Scientist: How does a helix grip a site made mostly of loops, where a few hydrophobic side chains lie among charges and backbone groups? The target is the C-terminal domain of PrcB from Pricia antarctica: MKKIAFVLSLFFATCTAQKTKVDSTKINVLQNNNPNLSFVAGDAYSGREEAETLIIRDRKSLQKFYSYINRTRKPGMTVPNIDFSNEVAIIRCSGVSEGETLPELYVRDIKSDSIILGVKDIDTKSSSDAITTPFALYKLPDTERVVAIKE

The starting design is a 90-residue minibinder: LIEEFARYNKKYIRALKSGGPLSEKGYEEMDREAKVMERAAKKEIKRKRKELKKNGNSEELEEEIIILEQLKFRFRLIRIIVRRRLRALQ

Predicted structure:
């Protein structure tokens, strides 16, 4: 059974996800004036075959998303702690993709009753051999506005 | 059997990354083969789950089922990519 580890390597962690060091000083200043969209977690595997965006407003829904991923994963991914009394979570799934690039969200527009997010068109000339289903989890410190995605 | 599924899975992924089949017929054949492999993996999962139920807990058997589920899903992904490329040729 020593060779089981080679099959589990199908879930390679990408350096891109670990390379994003957010400057906490700049984030704190911007958060005081505007909603700050923060990356929380991601992986090359969501198990979702279709591109979709999920707006998550409670822990039960977040746990449900992770429980699906964890049914074929040992060890399972830890469900991040998000303060849903003050924050909303946004999960972007890319669907079936070639390469391991995680989806990237940005704030496109801020209105009085809504926040419009966009999905960044990442121009990757990837040499990756992987066929994946990437996802990325973000959060916003805003529970009052409707969150919508525009591609 | 797991090693065989893994070998075919790697073969198809390599072929797709090097540009894949050059023809519509080649892609149709790859889709058909991946479908057979997906079905075979599903059948093996069912067989192993039945064995697990009969024999009680077995960590080895549970790990094999997880690996087979991953391989089955990857055959499904291969088919989705192949179908996208077929549509682009048409």
């Amino acid at each position: 059974m020593k060779k089981i580890a080679f099959v589990l390597s199908l879930f390679f962690a990408t350096c891109t996800a670990q390379k994003t060091k957010v400057d906490s000083t700049k984030i704190n200043v911007l958060q005081n004036n505007n909603p700050n969209l923060s990356f929380v977690a991601g992986d090359a595997y969501s198990g979702r075959e279709e591109a979709e965006t999920l707006i998550i407003r409670d822990r039960k829904s977040l746990q449900k998303f992770y429980s699906y991923i964890n049914r074929t994963r040992k060890p399972g991914m830890t469900v991040p702690n998000i303060d849903f009394s003050n924050e909303v979570a946004i999960i972007r799934c890319s669907g079936v993709s070639e390469g391991e690039t995680l989806p990237e969200l940005y704030v496109r527009d801020i209105k009085s009753d809504s926040i419009i997010l966009g999905v960044k068109d990442i121009d990757t000339k990837s040499s990756s051999d992987a066929i994946t289903t990437p996802f990325a989890l973000y959060k916003l410190p805003d529970t009052e506005r409707v969150v919508a995605i525009k591609e | 059997l797991i090693e065989e599924f893994a070998r075919y899975n790697k073969k198809y992924i390599r072929a797709l990354k090097s540009g894949g089949p050059l023809s519509e017929k080649g892609y149709e054949e790859m889709d058909r083969e991946a479908k057979v492999m997906e079905r075979a993996a599903k059948k093996e999962i069912k067989r192993k789950r039945k064995e697990l139920k009969k024999n009680g807990n077995s960590e080895e058997l549970e790990e094999e089922i997880i690996i087979l589920e991953q391989l089955k899903f990857r055959f499904r992904l291969i088919r989705i990519i192949v179908r996208r490329r077929l549509r682009a040729l048409q």

Colleague: Every structure and outcome here reflects a prediction, with nothing measured in a lab. The binder mainly uses helix 3. Its F73, L77, I80 and I81 cover a patch including the target's Y45, V96 and I131, while its R76 and R85 pair with the target's E49 and E98. Each mutant is compared with the template, the best design so far.

Scientist: Does K17Y/I81Y weaken or strengthen the grip?

Colleague: It weakens the predicted grip greatly. In the template, K17 on helix 1 rests against the target's D129, and I81 against its V96, E98 and I131. The mutant has no reliable pose. Two bulky rings may crowd these loops, though either could be responsible.

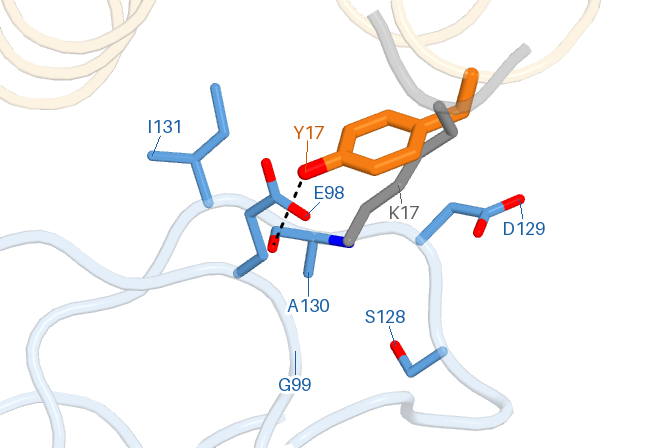
K17Y near the target's S128, D129 and I131, with the old side chain gray, the new one orange and target residues blue. Throughout, dashed lines are the polar contacts of just the one model drawn; only those that persist from model to model count as bonds in the text.

Scientist: What happens to affinity with I66Y/Q70R?

Colleague: Predicted affinity falls sharply. Earlier along helix 3, I66 lies against the target's T72 and K74, and Q70 hydrogen-bonds to that threonine's backbone. Both side chains grow, but without a trustworthy pose I can't separate their effects.

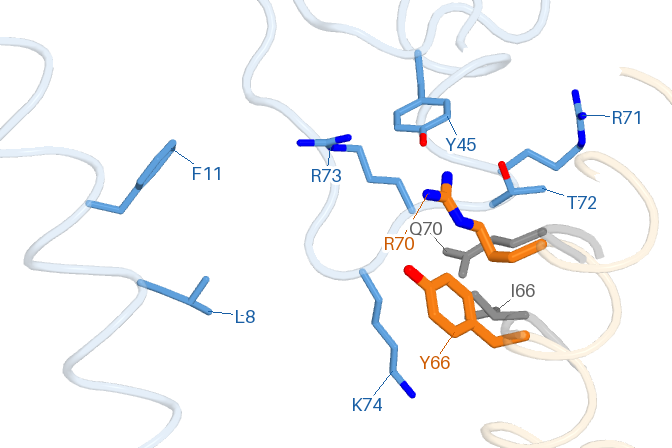
I66Y/Q70R beside the target's Y45, T72, R73 and K74.

Scientist: Does Q70L/I81H reduce binding?

Colleague: Yes, modelled binding drops heavily, leaving no dependable pose. Leucine's side chain cannot replace the hydrogen bond to the target's T72, and histidine brings a polar ring to the target's V96 and I131. Either could hurt.

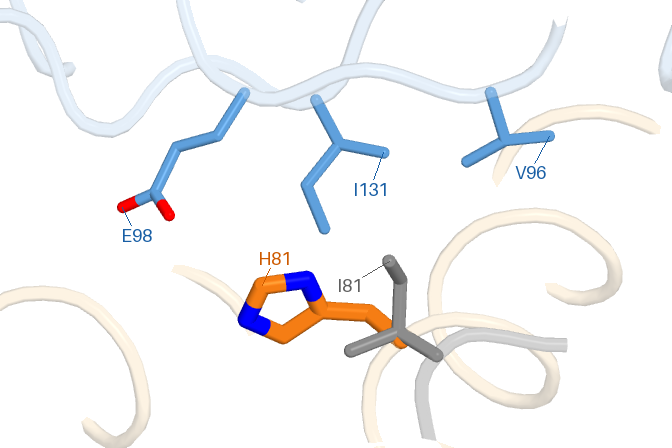
I81H with the target's V96, E98 and I131.

Scientist: Is the grip weaker or stronger with E64H/I67S/E69N/F73M?

Colleague: Neither, the computed grip is essentially unchanged, so the template stays. F73 covers the target's Y45, G47 and T133, whereas methionine keeps only Y45. The other substituted positions contribute little contact before or after. The binder's I13 now reaches the target's I131, and its I66 the target's R73, which may compensate.

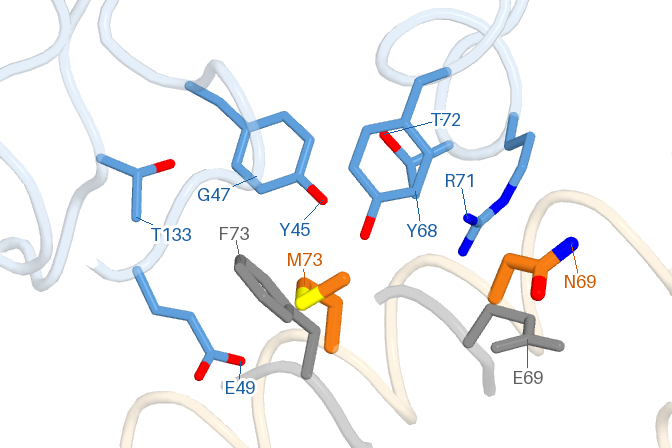
F73M/E69N near the target's Y45, G47, R71 and T72.

Scientist: How does affinity respond to E60M/E62D/E69D/R85Q?

Colleague: It is predicted to plunge, and the pose becomes uncertain. The three glutamates have little or no target contact, but R85 forms a salt bridge with the target's E98 that neutral glutamine cannot. That is a plausible cause, though the other substitutions could contribute.

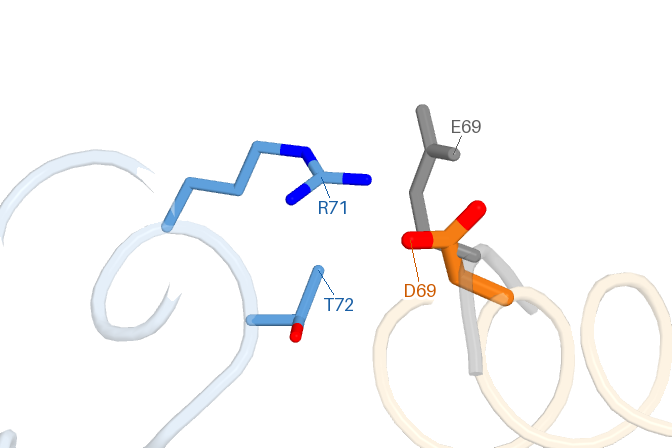
E69D beside the target's R71 and T72.

Scientist: Does R76D/I81Y cost binding?

Colleague: Yes, a great deal in the prediction, with no convincing pose. R76 lies along the target's E49 and pairs with its charge, so aspartate would turn attraction into repulsion. Tyrosine at 81 also appears in an earlier unfavorable mutant, so the charge reversal may not act alone.

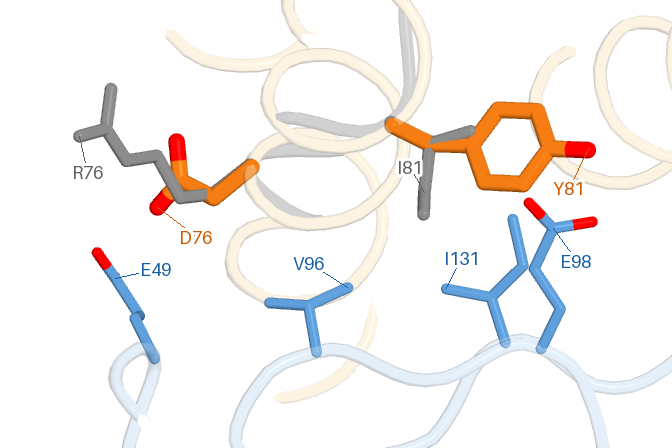
R76D/I81Y laid onto the template's pose, with the target's E49, V96, E98 and I131.

Scientist: Does E63M/I81T loosen or tighten the hold?

Colleague: It loosens the modelled hold severely, and no pose is credible. E63 only grazes the target's K74, although methionine removes a complementary charge there. Threonine keeps isoleucine's branching but would put a hydroxyl near the target's V96 and I131, perhaps without a hydrogen-bond partner.

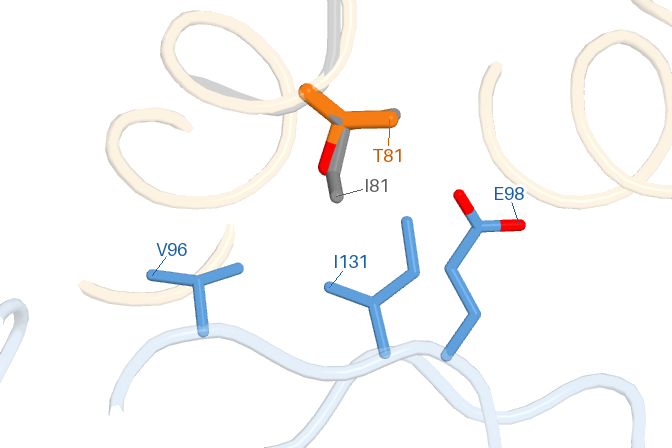
I81T laid onto the template's pose, with the target's V96, E98 and I131.

Scientist: What does E62D/I81V do to affinity?

Colleague: Predicted affinity rises, and this becomes the template. D62 gives up a marginal contact with the target's K74. V81 lets go of the target's V96 but keeps E98 and I131. Meanwhile the binder's I13 gains the target's D129 and I131, and its L77 gains T132. A smaller nonpolar side chain may let the helices settle closer, though I81V is not isolated.

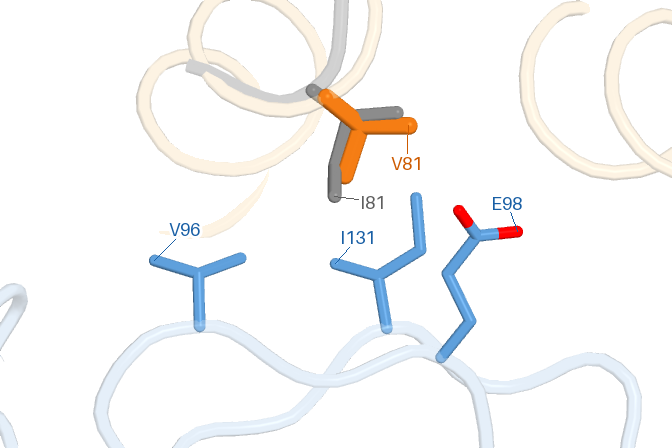
I81V against the target's V96, E98 and I131.

Scientist: Does K17S/E63N lower binding?

Colleague: No, computed binding holds, and the template stays. Serine loses lysine's hydrogen bond to the target's S128 backbone but still touches D129. Asparagine turns the salt bridge E63 now makes with the target's K74 into a hydrogen bond. The binder's I13 also leaves the target's D129. These peripheral contacts seem adaptable.

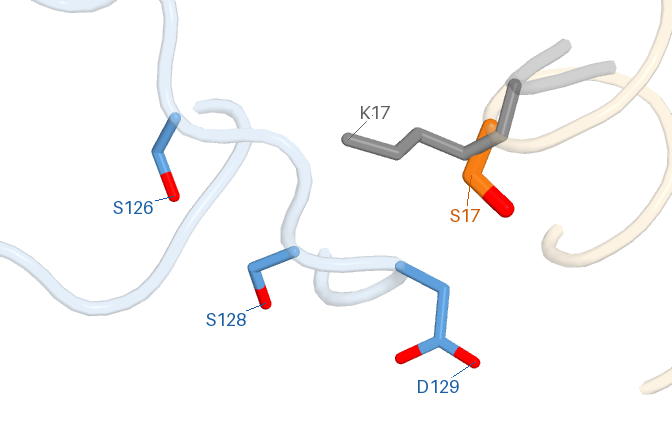
K17S near the target's S126, S128 and D129.

Scientist: Does I13T/E44A/Q70R/R74Q weaken or strengthen the grip?

Colleague: It strengthens the predicted grip, giving a new template. R70 keeps the hydrogen bond to the target's T72 backbone and also lies against Y45 and T72, despite the like charge of the target's R73 nearby. Q74 hydrogen-bonds to the target's I131 backbone, where arginine had no lasting contact. T13 keeps isoleucine's partners, position 44 on helix 2 stays clear, and K17 gains a salt bridge to the target's D129.

The new contacts at 70 and 74 plausibly help, but the credit is shared. Since Q70R is tolerated here, I66Y looks the likelier problem in their earlier pairing.

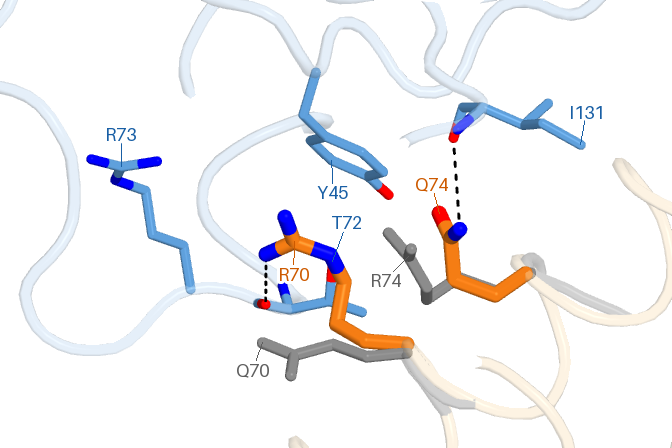
Q70R/R74Q with the target's Y45, T72, R73 and I131.

Scientist: What happens to affinity with K17A/R85K?

Colleague: It holds steady in the model, so the template is unchanged. Alanine still touches the target's D129, but loses the salt bridge and a hydrogen bond to the S127 backbone. K85 preserves the bridge to the target's E98, suggesting either positive side chain can serve.

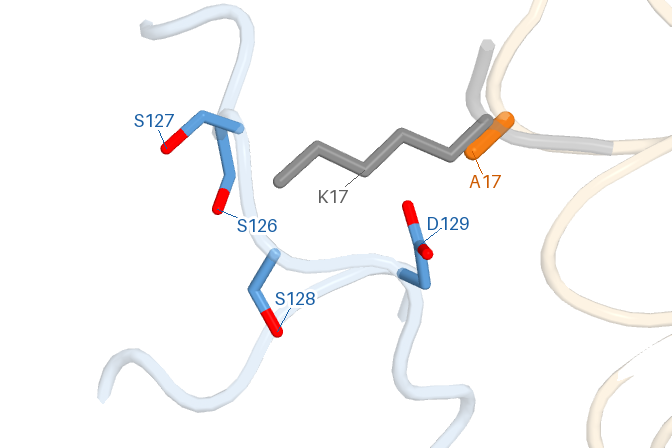
K17A beside the target's S127, S128 and D129.

Scientist: Does N9A/K17A reduce binding?

Colleague: No, predicted binding increases, and both substitutions enter the template. A17 again keeps only its contact with the target's D129, while position 9 on helix 1 has no persistent partner either way. The contacts don't explain the gain. Alanine favors helices, so it might steady helix 1.

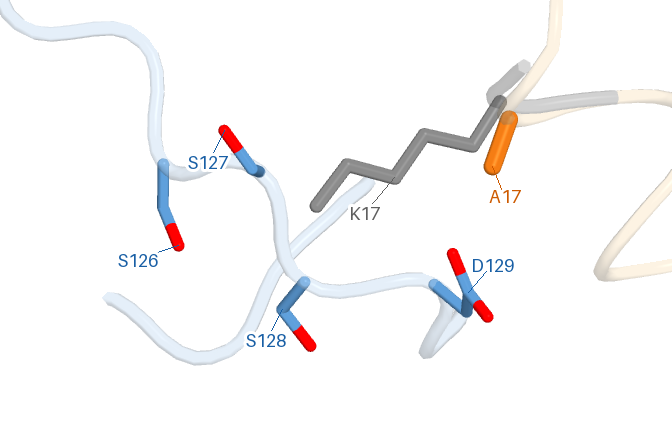
K17A with the target's loop from S126 to D129.

Scientist: Is the hold looser or tighter with E69D/R70L?

Colleague: Far looser, by prediction. L70 touches the target's L8, Y45 and T72 but loses the backbone hydrogen bond. The shorter D69 only brushes the target's R71 and T72, where glutamate sat against T72. The binder's E59 also loses its salt bridge to the target's K74. Added hydrophobic contact apparently cannot offset these losses.

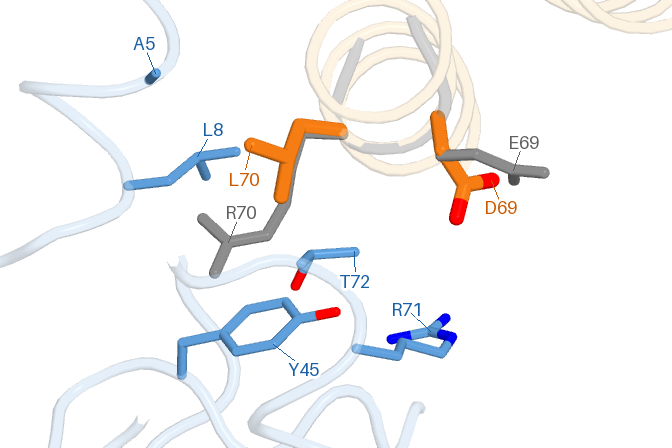
E69D/R70L, with the old binder laid onto the new pose, near the target's L8, Y45, R71 and T72.

Scientist: How does L16S/L77F affect affinity?

Colleague: Computed affinity falls. L77 nestles among the target's V96, I131, T132 and T133, while phenylalanine trades I131 and T132 for G47 and E49. Position 16 on helix 1 stays marginal. Some contacts appear elsewhere, but the binder's T13, E69 and F73 lose the target's I131, T72 and Y45 respectively. The larger ring may shift the whole fit.

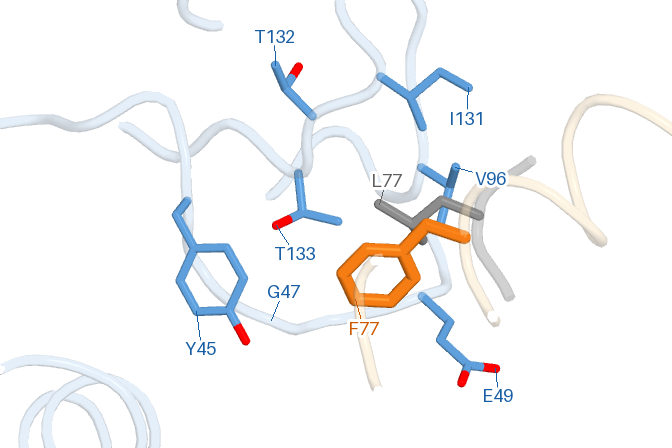
L77F among the target's G47, E49, V96, I131 and T133.

Scientist: Does I66Q/R70F diminish binding?

Colleague: Yes, the prediction is much worse. Q66 merely skims the target's loop around T72, where isoleucine made steady contact. F70 touches the target's Y45, T72, F11 and F12 but lacks the backbone hydrogen bond. The binder's E69 and L77 also lose the target's T72 and T132. As with leucine, a nonpolar side chain at 70 may be missing a useful anchor.

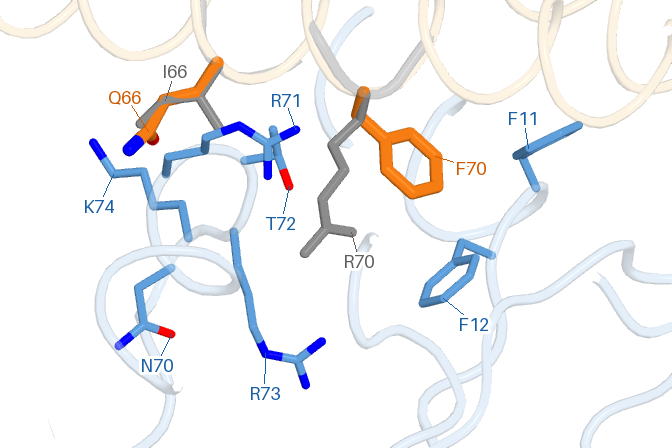
I66Q/R70F, with the old binder laid onto the new pose, near the target's F11, F12, T72 and R73.

Scientist: Does R76L/L77I/I78M/R85Y weaken or strengthen the grip?

Colleague: It weakens the expected grip drastically, with no reliable pose. The arginines that bridge to the target's E49 and E98 both disappear, and isoleucine reshapes the central contact at 77. I78 scarcely reaches the target's I131. Losing both charge pairs is a reasonable suspect, but remains unseparated from the rest.

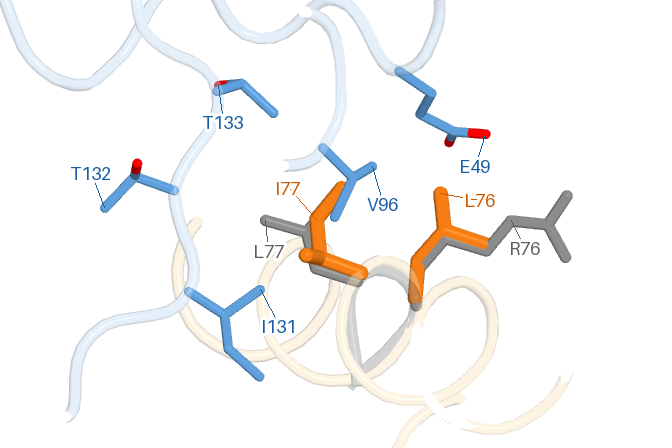
R76L/L77I laid onto the template's pose, with the target's E49, V96, I131 and T133.

Scientist: What happens to affinity with L16R/I66L?

Colleague: Modelled affinity falls steeply. Where L16 just grazes the target's I131, arginine gains a salt bridge to E98 and a hydrogen bond to the D129 backbone. L66 keeps the target's T72 and adds K74. The binder's T13 loses the target's I131, but the contacts hardly explain so large a drop.

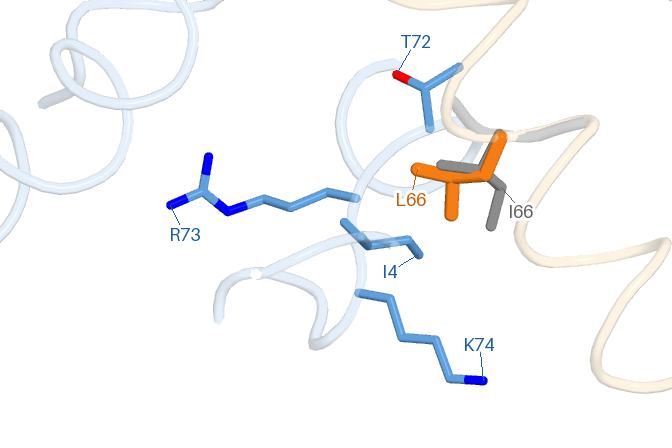
I66L, with the old binder laid onto the new pose, beside the target's T72, R73 and K74.

Scientist: Does I66Q/V81K reduce binding?

Colleague: Yes, predicted binding drops greatly, and no pose is dependable. Glutamine replaces the hydrophobic contact with the target's T72. Lysine might pair with the target's E98, but it also brings length and charge to where valine meets I131. Both substitutions could contribute.

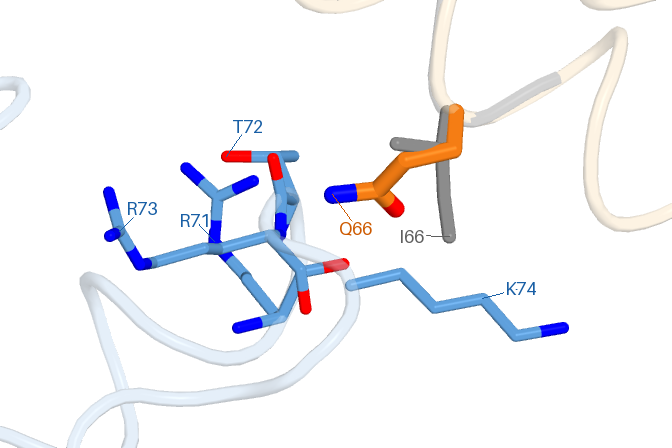
I66Q laid onto the template's pose, beside the target's R71, T72, R73 and K74.

Scientist: Which design is best overall?

Colleague: The one carrying N9A/I13T/K17A/E44A/E62D/Q70R/R74Q/I81V, with a confident modelled interface and far better predicted binding than the start: LIEEFARYAKKYTRALASGGPLSEKGYEEMDREAKVMERAAKKAIKRKRKELKKNGNSEELDEEIIILERLKFQFRLIRIVVRRRLRALQ

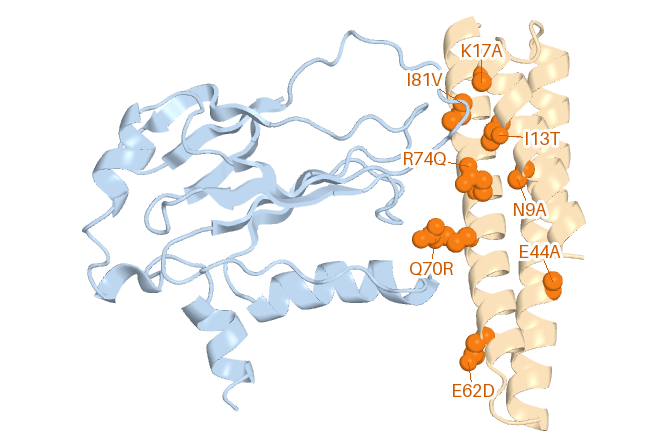
The final complex, with the target pale blue, the binder pale orange and side chains that differ from the start as orange spheres.

Scientist: What does this target want from a binder?

Colleague: The predictions favor a closely fitted nonpolar stripe on helix 3. That means isoleucine at 66 against the target's T72, phenylalanine or possibly methionine at 73 against Y45, leucine at 77 and isoleucine at 80 around V96, and a compact valine at 81 against I131.

Around that stripe, they favor hydrogen-bond donors at 70, 74 and 84 for the target's T72, I131 and V96 backbones, and positive side chains at 76 and 85 for its E49 and E98. Glutamates at 59 and 63 complement the target's K74, while small residues suffice at 13 and 17.

They disfavor mutants that replace I66, make 70 nonpolar, put a ring at 77, make 81 bulky or polar, or remove the charge at 76 or 85. Since the substitutions all come in groups, each single-position preference remains an inference.